The target is the TVG1053887 protein from Thermoplasma, or possibly one domain of it: MTGTLPDNKQLIDIIIGALQKGEQSISSLGKILEENGHKMHRIMLSGYLKALVDVGILKERRIKPVALYSIAKKNDQDIYEIVGSVARGVKNSVDGDVALLLLYNVLKRPIFISEIDRCNVRRPTNFQYVSSDKRMDLIKKLAEAGIRISEADMLVRPNSQSDEFVLNVLVNFVESIIDLKKYTIPFNEKKQKTLD

The starting nanobody, numbered sequentially along its chain, is: QVQLAESGGGLVQAGGSLRLSCAASGRTENLRIMGWFRQAPGKERDFVAGIYVNEGLTYYADSVKGRFTITRDNYKNTLYLQMDSLKPEDTAVYYCKGDPYYNSGYSFEDVWGQGTLVTVSS

This is the structural model for those sequences.
């Protein structure tokens, strides 16, 4: 008899349903499964989740000591991962300050400290507090997008930077999203002029 | 397993001062943010002031900026709110909140104290 096969489909449907609203820890998924009648030992749940990651259905993100699971997407980097990667590559700057600058300019709004933390960068050192009566609305809208922000989290904006620095950082961000190498052809105008 | 206990509330005349305390106990080493909120009768709970525990960075609601000061004694694990130039509209139950880091394998919840009443008379 193979009457247990529908249970496996029910498990994956519950997990996928739970992950529609954002990342979940193994403990959170375990509680959701138990609430839906599927009590599993943690070792078995961990193995099941790892198998789903291995076959490309789920994605695992480790933030010590936490492992978080989400639905794998064809383009599985989010903006915080991309911004973090770019910010860590900028020399002679605190990467948290660069991440704040990027997020602020790209998203056109003030940024919560927790959003900068999601970039896996150091905390910013060069910023201004933003006090706004619309702070709670922003928290609610971010929650609808699957990003949990504490009511006590601080809202910030970057201090002024030179236009050249901002432009360079934004170009690096665009290059991280779109492969521009085939269009970036060297052309030495100064050398041409001196040959005249 | 963080517990918060507020104290220092009471009755004060307008223009007066009070200092609230919030003693934290239990697994306080994982606290990321601590803050003060208040709830006036018939109103929603409002943010008052916050502090990032490790960095010491503080911030305030517009309604209390310049009048209230949040501090923390790391040695005593105690959060303070110094309230100066009190106004009748500051009358509320004041709550201490702790916001631990989200960690794998832990059941995590925001932690609230039981509240302490502040009454500011005309």
């Amino acid at each position: 008899m193979t009457g247990t096969l529908p249970d496996n489909k029910q498990l994956i449907d519950i997990i996928i349903g739970a992950l529609q609203k954002g990342e979940q820890s193994i403990s959170s998924l375990g509680k959701i499964l138990e609430e839906n009648g599927h009590k599993m030992h943690r070792i078995m749940l961990s193995g099941y989740l790892k198998a789903l990651v291995d076959v490309g259905i789920l994605k695992e993100r480790r933030i010590k000591p936490v492992a978080l699971y989400s639905i794998a997407k064809k383009n599985d980097q989010d903006i915080y991962e991309i911004v973090g990667s770019v910010a860590r590559g900028v020399k002679n700057s605190v990467d948290g300050d660069v991440a704040l600058l990027l997020l602020y300019n790209v998203l056109k709004r003030p940024i919560f400290i927790s959003e900068i933390d999601r970039c896996n960068v150091r905390r910013p050192t060069n910023f201004q507090y933003v006090s706004s009566d619309k702070r709670m609305d922003l928290i609610k809208k971010l929650a609808e997008a699957g990003i949990r922000i504490s009511e006590a989290d601080m809202l910030v904006r970057p201090n002024s930077q030179s236009d050249e620095f901002v432009l360079n950082v934004l170009v690096n961000f665009v290059e991280s999203i779109i492969d521009l190498k085939k269009y970036t052809i060297p052309f030495n105008e100064k050398k041409q002029k001196t040959l005249d | 397993q963080v517990q918060l206990a507020e104290s220092g509330g009471g009755l004060v005349q307008a223009g007066g001062s009070l200092r609230l305390s919030c003693a934290a106990s239990g697994r306080t080493e994982n606290l990321r943010i601590m803050g003060w909120f208040r709830q006036a009768p018939g109103k929603e709970r409002d943010f008052v002031a916050g502090i990032y525990v490790n960095e010491g960075l503080t911030y305030y609601a517009d309604s209390v900026k310049g009048r209230f000061t949040i501090t923390r004694d790391n040695y005593k694990n105690t959060l303070y709110l110094q309230m100066d130039s009190l106004k009748p509209e500051d009358t509320a139950v004041y709550y201490c909140k702790g916001d631990p880091y989200y960690n794998s394998g832990y059941s995590f919840e925001d932690v609230w104290g039981q509240g302490t009443l502040v009454t500011v008379s005309s």

Every structure and binding outcome here is a computer prediction, not a laboratory measurement.

Can histidine in place of the binder's Tyr59 be regarded as beneficial for engaging the target? Yes, it is predicted to be beneficial. The starting design has no reliably modelled position on the target, whereas His59, in CDR2, hydrogen-bonds to the backbone of target Ala152 and rests against Met154. The compact, polar ring probably suits this spot better than the longer tyrosine. This mutant becomes the reference, the design to beat.

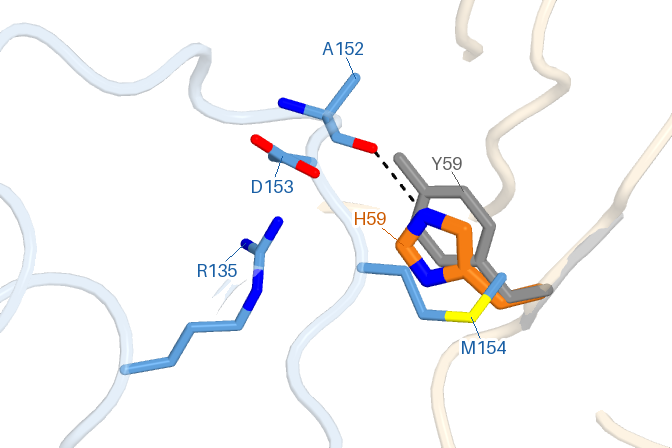
Histidine in place of Tyr59 near target Ala152 and Met154, with the old side chain gray, the new one orange and target residues blue. In every panel, a dashed line is a polar contact in that particular model; the text goes by what most predictions agree on, which may be fewer bonds.

Is predicted binding up, down or flat with asparagine in place of Tyr102? Flat. The CDR3 tyrosine leans on target Glu23 and Leu68, while asparagine finds no lasting partner and the binder shifts. Those ring contacts apparently add little, and the reference stands.

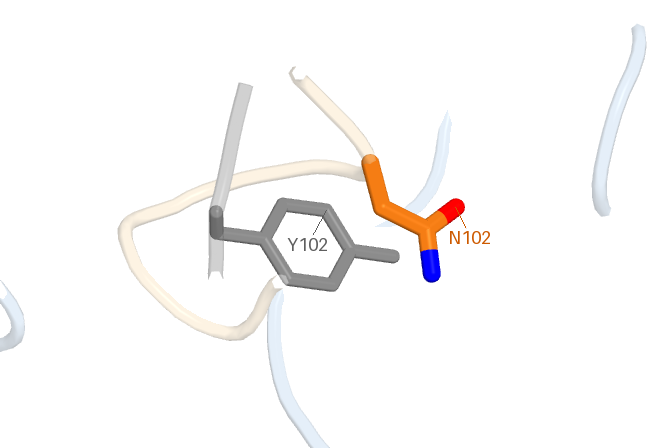
Asparagine in place of Tyr102, with no target residue close enough to draw.

Does phenylalanine in place of Ile33 cost anything in modelled binding? Yes, a great deal is lost. Ile33, in CDR1, sits against target Ala152 and Asp153, but the mutant cannot be placed with confidence. A broad, rigid ring may be too bulky here, and isoleucine stays.

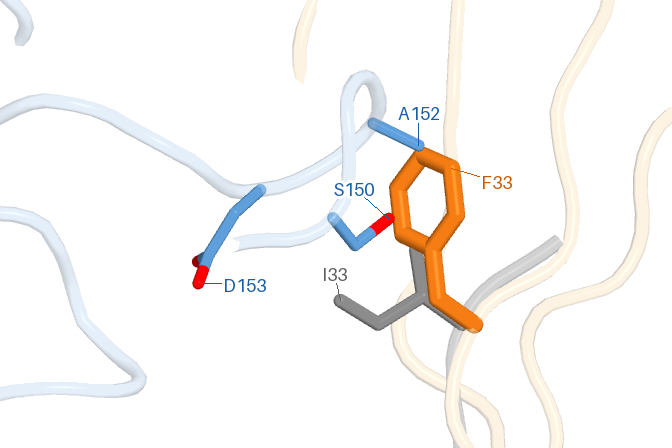
Phenylalanine in place of Ile33, overlaid on the earlier pose near target Ser150, Ala152 and Asp153.

Can a mutant with tyrosine in place of Phe108 out-bind the reference? Yes, it is predicted to. The CDR3 phenylalanine only grazes target Ser28, and tyrosine holds no stable contact, so local contacts do not explain the gain. The binder repositions, however, bringing its Phe47, Asp62 and Lys65 against target Arg135, Ser131 and Tyr129, respectively. The benefit may come from that rearrangement. This mutant is the new reference.

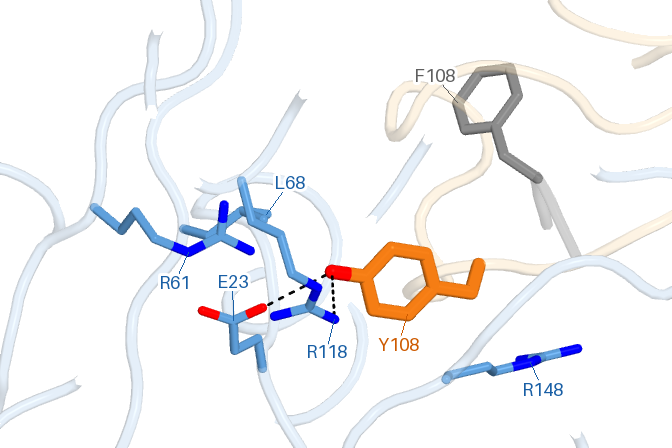
Tyrosine in place of Phe108, shown with target Glu23, Arg61, Leu68, Arg118 and Arg148.

Is predicted binding worse or better with glutamine in place of Arg32, histidine in place of Tyr108, valine in place of Glu109 and glutamate in place of Asp110? Worse. The binder loses salt bridges from Arg32 to target Asp117 and from Asp110 to target Arg148. Only His108 among the new residues reaches the target, brushing Arg148. As the pose shifts, binder Tyr52 and Tyr60 gain contacts while Asp62 and Lys65 lose theirs. The broken charge pairs may matter, but no single mutation can be blamed, and none is kept.

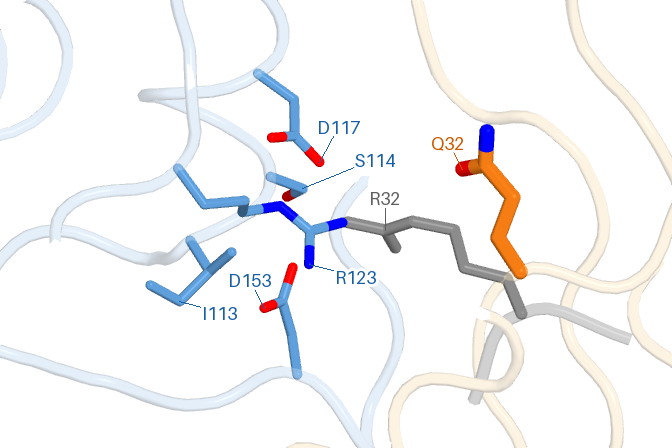
Glutamine in place of Arg32, near target Asp117 and Arg123.

Can methionine in place of His59 be regarded as beneficial? No, it is predicted to be severely detrimental. Histidine lies against target Tyr129 and Met154 and hydrogen-bonds to the Ala152 backbone. Methionine cannot donate that bond, and no dependable pose remains. Since tyrosine also fares poorly here, both size and donor geometry seem to matter. Histidine stays.

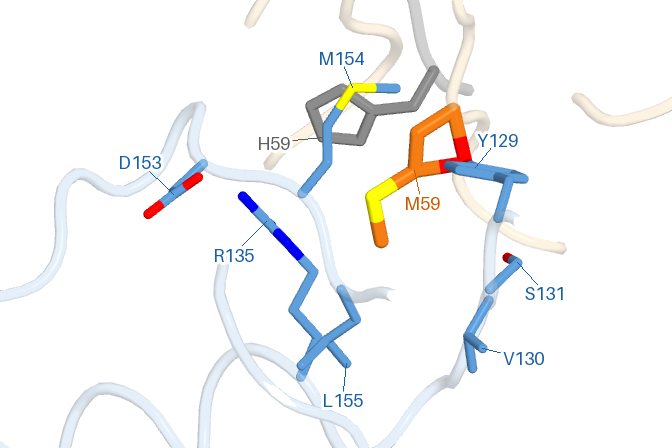
Methionine in place of His59, near target Tyr129, Asp153 and Met154.

Is modelled binding up, down or flat with glutamate in place of Tyr108? Down. Tyrosine has no persistent partner, whereas the glutamate mutant makes a backbone hydrogen bond with target Arg148. Binder Lys97 also pairs with target Glu151 and binder Tyr102 meets Ser150, though binder Asp62 loses its hydrogen bond to Ser131. These contacts do not readily explain the decline, and the reference is unchanged.

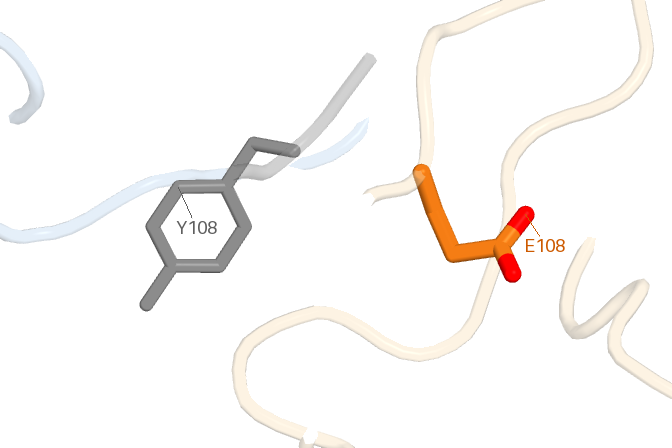
Glutamate in place of Tyr108, with no target residue near enough to show.

Does tyrosine in place of Arg32 cost anything? No, predicted binding improves. The CDR1 arginine forms a salt bridge with target Asp117 but also lies near the positive Arg123. Tyrosine hydrogen-bonds to Asp117 and rests against it and Ser114, plausibly keeping a polar link while removing repulsion. The binder shifts, and its Asp62 and Lys65 lose their hold on target Ser131 and Tyr129. This mutant becomes the reference.

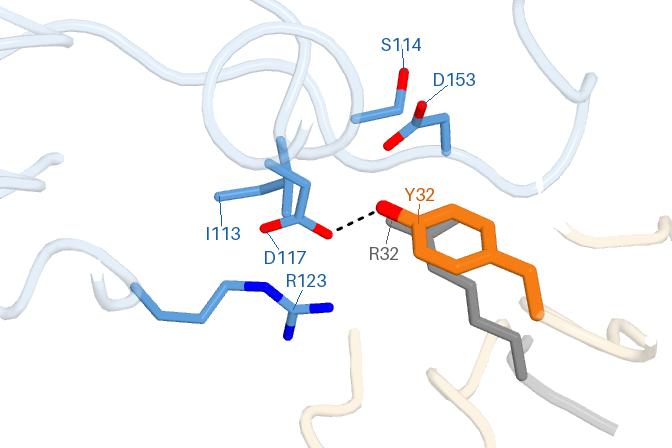
Tyrosine in place of Arg32, near target Ser114, Asp117 and Arg123.

Can a mutant with valine in place of Ile33, phenylalanine in place of Met34, tryptophan in place of Leu57 and phenylalanine in place of Tyr108 out-bind the reference? Yes, according to the prediction. In CDR2, Trp57 keeps leucine's contacts with target Ile113 and Met154 and extends to Arg123 and Phe127. Phe108 settles along target Arg148, Ile149 and Ser150, where tyrosine only skims Arg148. Val33 retains target Ala152 but loses Asp153, and Phe34, like methionine, just brushes Ala152. Binder Tyr32 gives up its contacts. Broader nonpolar coverage may explain the gain, but the mutations share the credit, and all pass into the new reference.

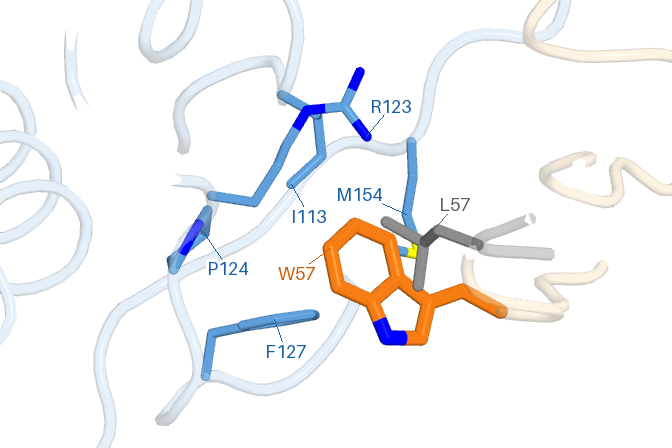
Tryptophan in place of Leu57, among target Ile113, Arg123, Pro124, Phe127 and Met154.

Is predicted binding worse or better with glycine in place of Tyr101? Neither; it is about unchanged. This CDR3 tyrosine has only glancing contact with target Asp117 and Arg123. Glycine has none, while binder Glu55 comes to lie against Arg123. The ring appears dispensable, but with no gain the reference stands.

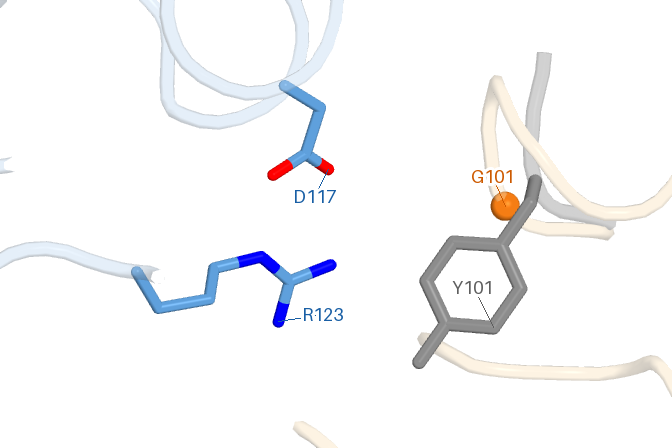
Glycine in place of Tyr101, shown with target Asp117 and Arg123.

Can tyrosine in place of Trp57 be regarded as beneficial? No, it is modelled as detrimental. Tyrosine keeps target Phe127 and Met154 and adds a hydrogen bond to the Pro124 backbone, but lets go of Ile113 and Arg123. Although binder Tyr52 now meets Arg123, the smaller ring probably covers this largely hydrophobic patch less well. Tryptophan stays.

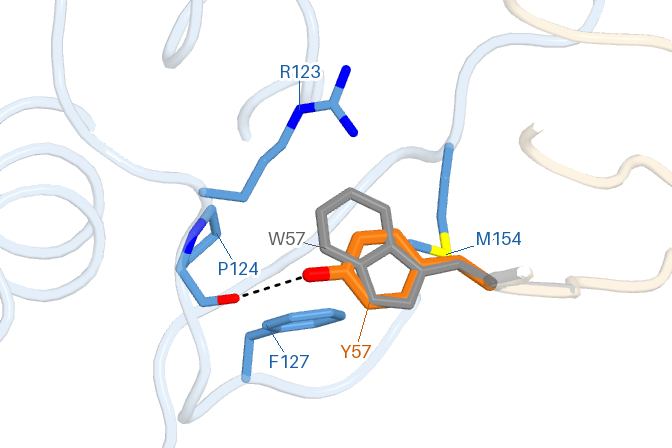
Tyrosine in place of Trp57, near target Arg123, Pro124, Phe127 and Met154.

Is predicted binding up, down or flat with glycine in place of Tyr52, threonine in place of His59, tryptophan in place of Tyr101 and valine in place of Phe108? Sharply down. The mutant has no trustworthy pose. In the reference, CDR2's Tyr52 lies against target Ile113 and Met154 and hydrogen-bonds to Asp153 and the Met154 backbone, none of which glycine can reproduce without a side chain. The well-connected His59 and Phe108 go too, along with the marginal Tyr101. The CDR2 losses are likely culprits, though their effects are not isolated. The set is discarded.

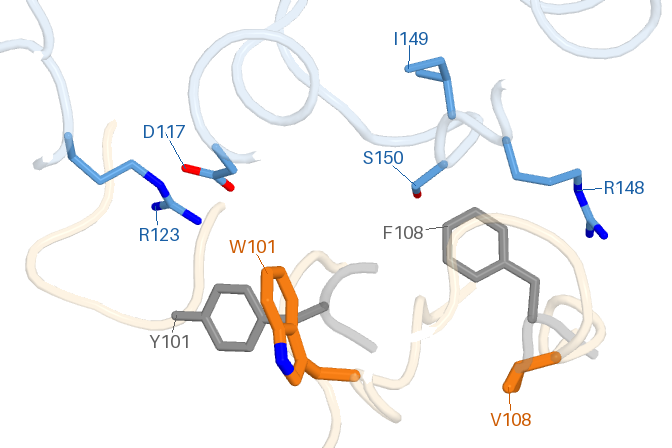
Tryptophan in place of Tyr101 and valine in place of Phe108, overlaid on the earlier pose near target Asp117, Arg123 and Arg148 to Ser150.

Is there a cost to leucine in place of Val33, aspartate in place of Tyr101, leucine in place of Tyr102 and tyrosine in place of Phe108? No, predicted binding roughly holds. Leu33 reaches target Asp153 as well as Ala152, but Asp101 puts a negative charge near target Asp117. Position 102 trades target Asp117 and Arg118 for Arg148, and position 108 loses its steady contacts. Binder Tyr52 and Glu55 gain packing against target Arg123, as does binder Asn103 against Asp117. Gains and losses may cancel, and the reference is retained.

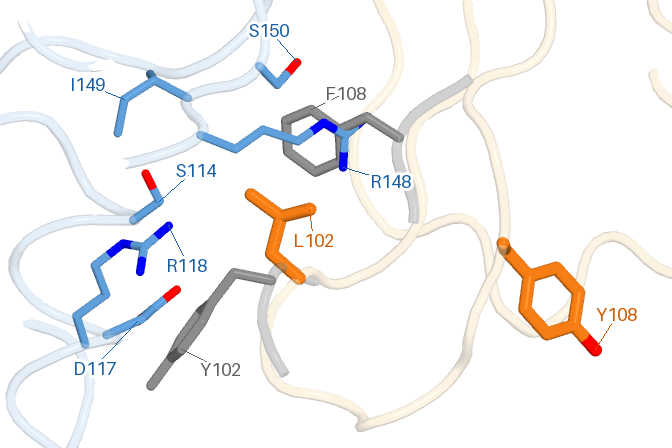
Leucine in place of Tyr102 and tyrosine in place of Phe108, near target Asp117, Arg118 and Arg148 to Ser150.

Can a mutant with arginine in place of Val33 out-bind the reference? No, it is predicted to fall short. Arginine keeps target Ala152 and adds a salt bridge to Asp153, but the binder shifts. Its Lys97 gains a hydrogen bond to target Ser150, while its Asp99, Tyr102 and Phe108 lose packing against target Ser150, Arg118 and Ile149, respectively. As with phenylalanine here, the side chain may be too large. Valine stays.

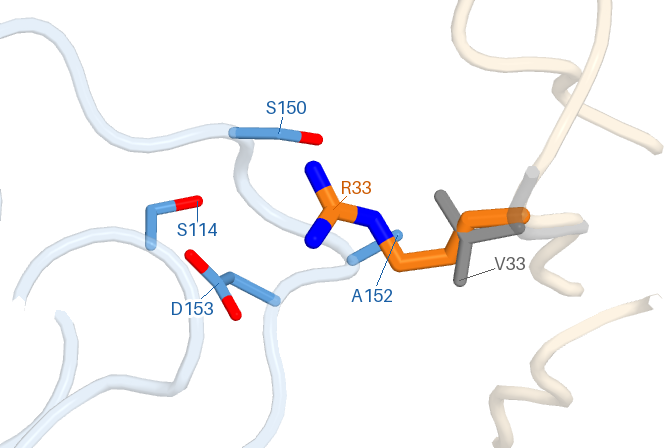
Arginine in place of Val33, near target Ser150, Ala152 and Asp153.

Is modelled binding worse or better with tyrosine in place of Phe108 in the present reference? Neither. Tyrosine touches target Arg148, Ile149 and Ser150 more lightly than phenylalanine, at no clear cost. The earlier benefit of this same mutation therefore seems to depend on the surrounding sequence and pose. Phenylalanine stays.

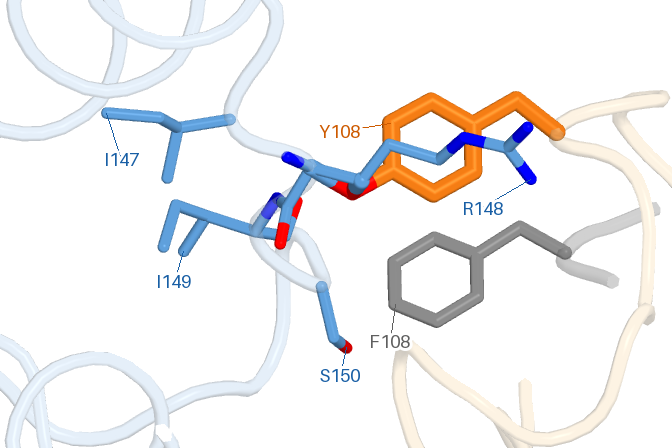
Tyrosine in place of Phe108, beside target Ile147 to Ser150.

The best design overall carries Tyr32, Val33, Phe34, Trp57 and His59, with position 108 back at its original phenylalanine. It has a confidently modelled interface and is predicted to bind far better than the start: QVQLAESGGGLVQAGGSLRLSCAASGRTENLYVFGWFRQAPGKERDFVAGIYVNEGWTHYADSVKGRFTITRDNYKNTLYLQMDSLKPEDTAVYYCKGDPYYNSGYSFEDVWGQGTLVTVSS

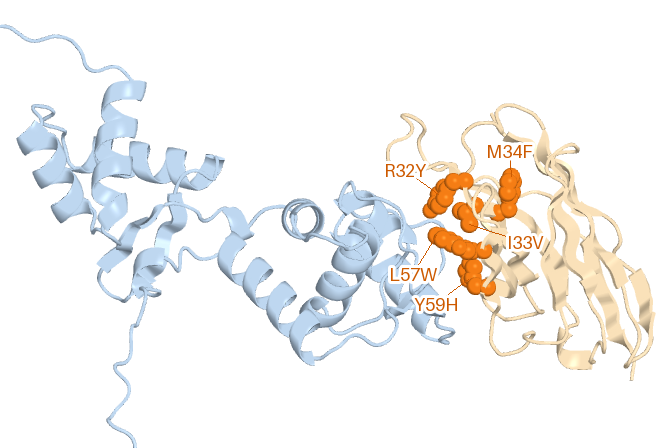
The final complex, with the target pale blue, the binder pale orange and side chains that differ from the start as orange spheres.

The predictions favor an interface centered on CDR2 and the target loop from Arg148 to Met154. The binder does best with histidine at 59 to bond to the target's Ala152 backbone, and with tryptophan's broad ring at 57 to span Ile113, Arg123, Phe127 and Met154. Binder Tyr52 supplies both packing and hydrogen bonds around target Asp153 and Met154, though it is never tested alone. Position 33 suits a modest aliphatic side chain against target Ala152.

Around this core, binder Glu55 pairs with target Arg123, and binder Asp99 bonds to Ser150. The framework contributes Phe37 against target Glu151 and Ala152, Phe47 against Arg135, and hydrogen bonds from Tyr60 and Asp62 to Ser131. Positions 101 and 102 appear tolerant, and 108 accepts phenylalanine or tyrosine. Tyrosine is favored over arginine at 32, although its contacts do not persist in the final model.

The predictions argue against phenylalanine or arginine at 33, tyrosine at 57, methionine or tyrosine at 59, and glutamate at 108. On this target, a new salt bridge or hydrogen bond does not appear worth having if it costs the surrounding packing.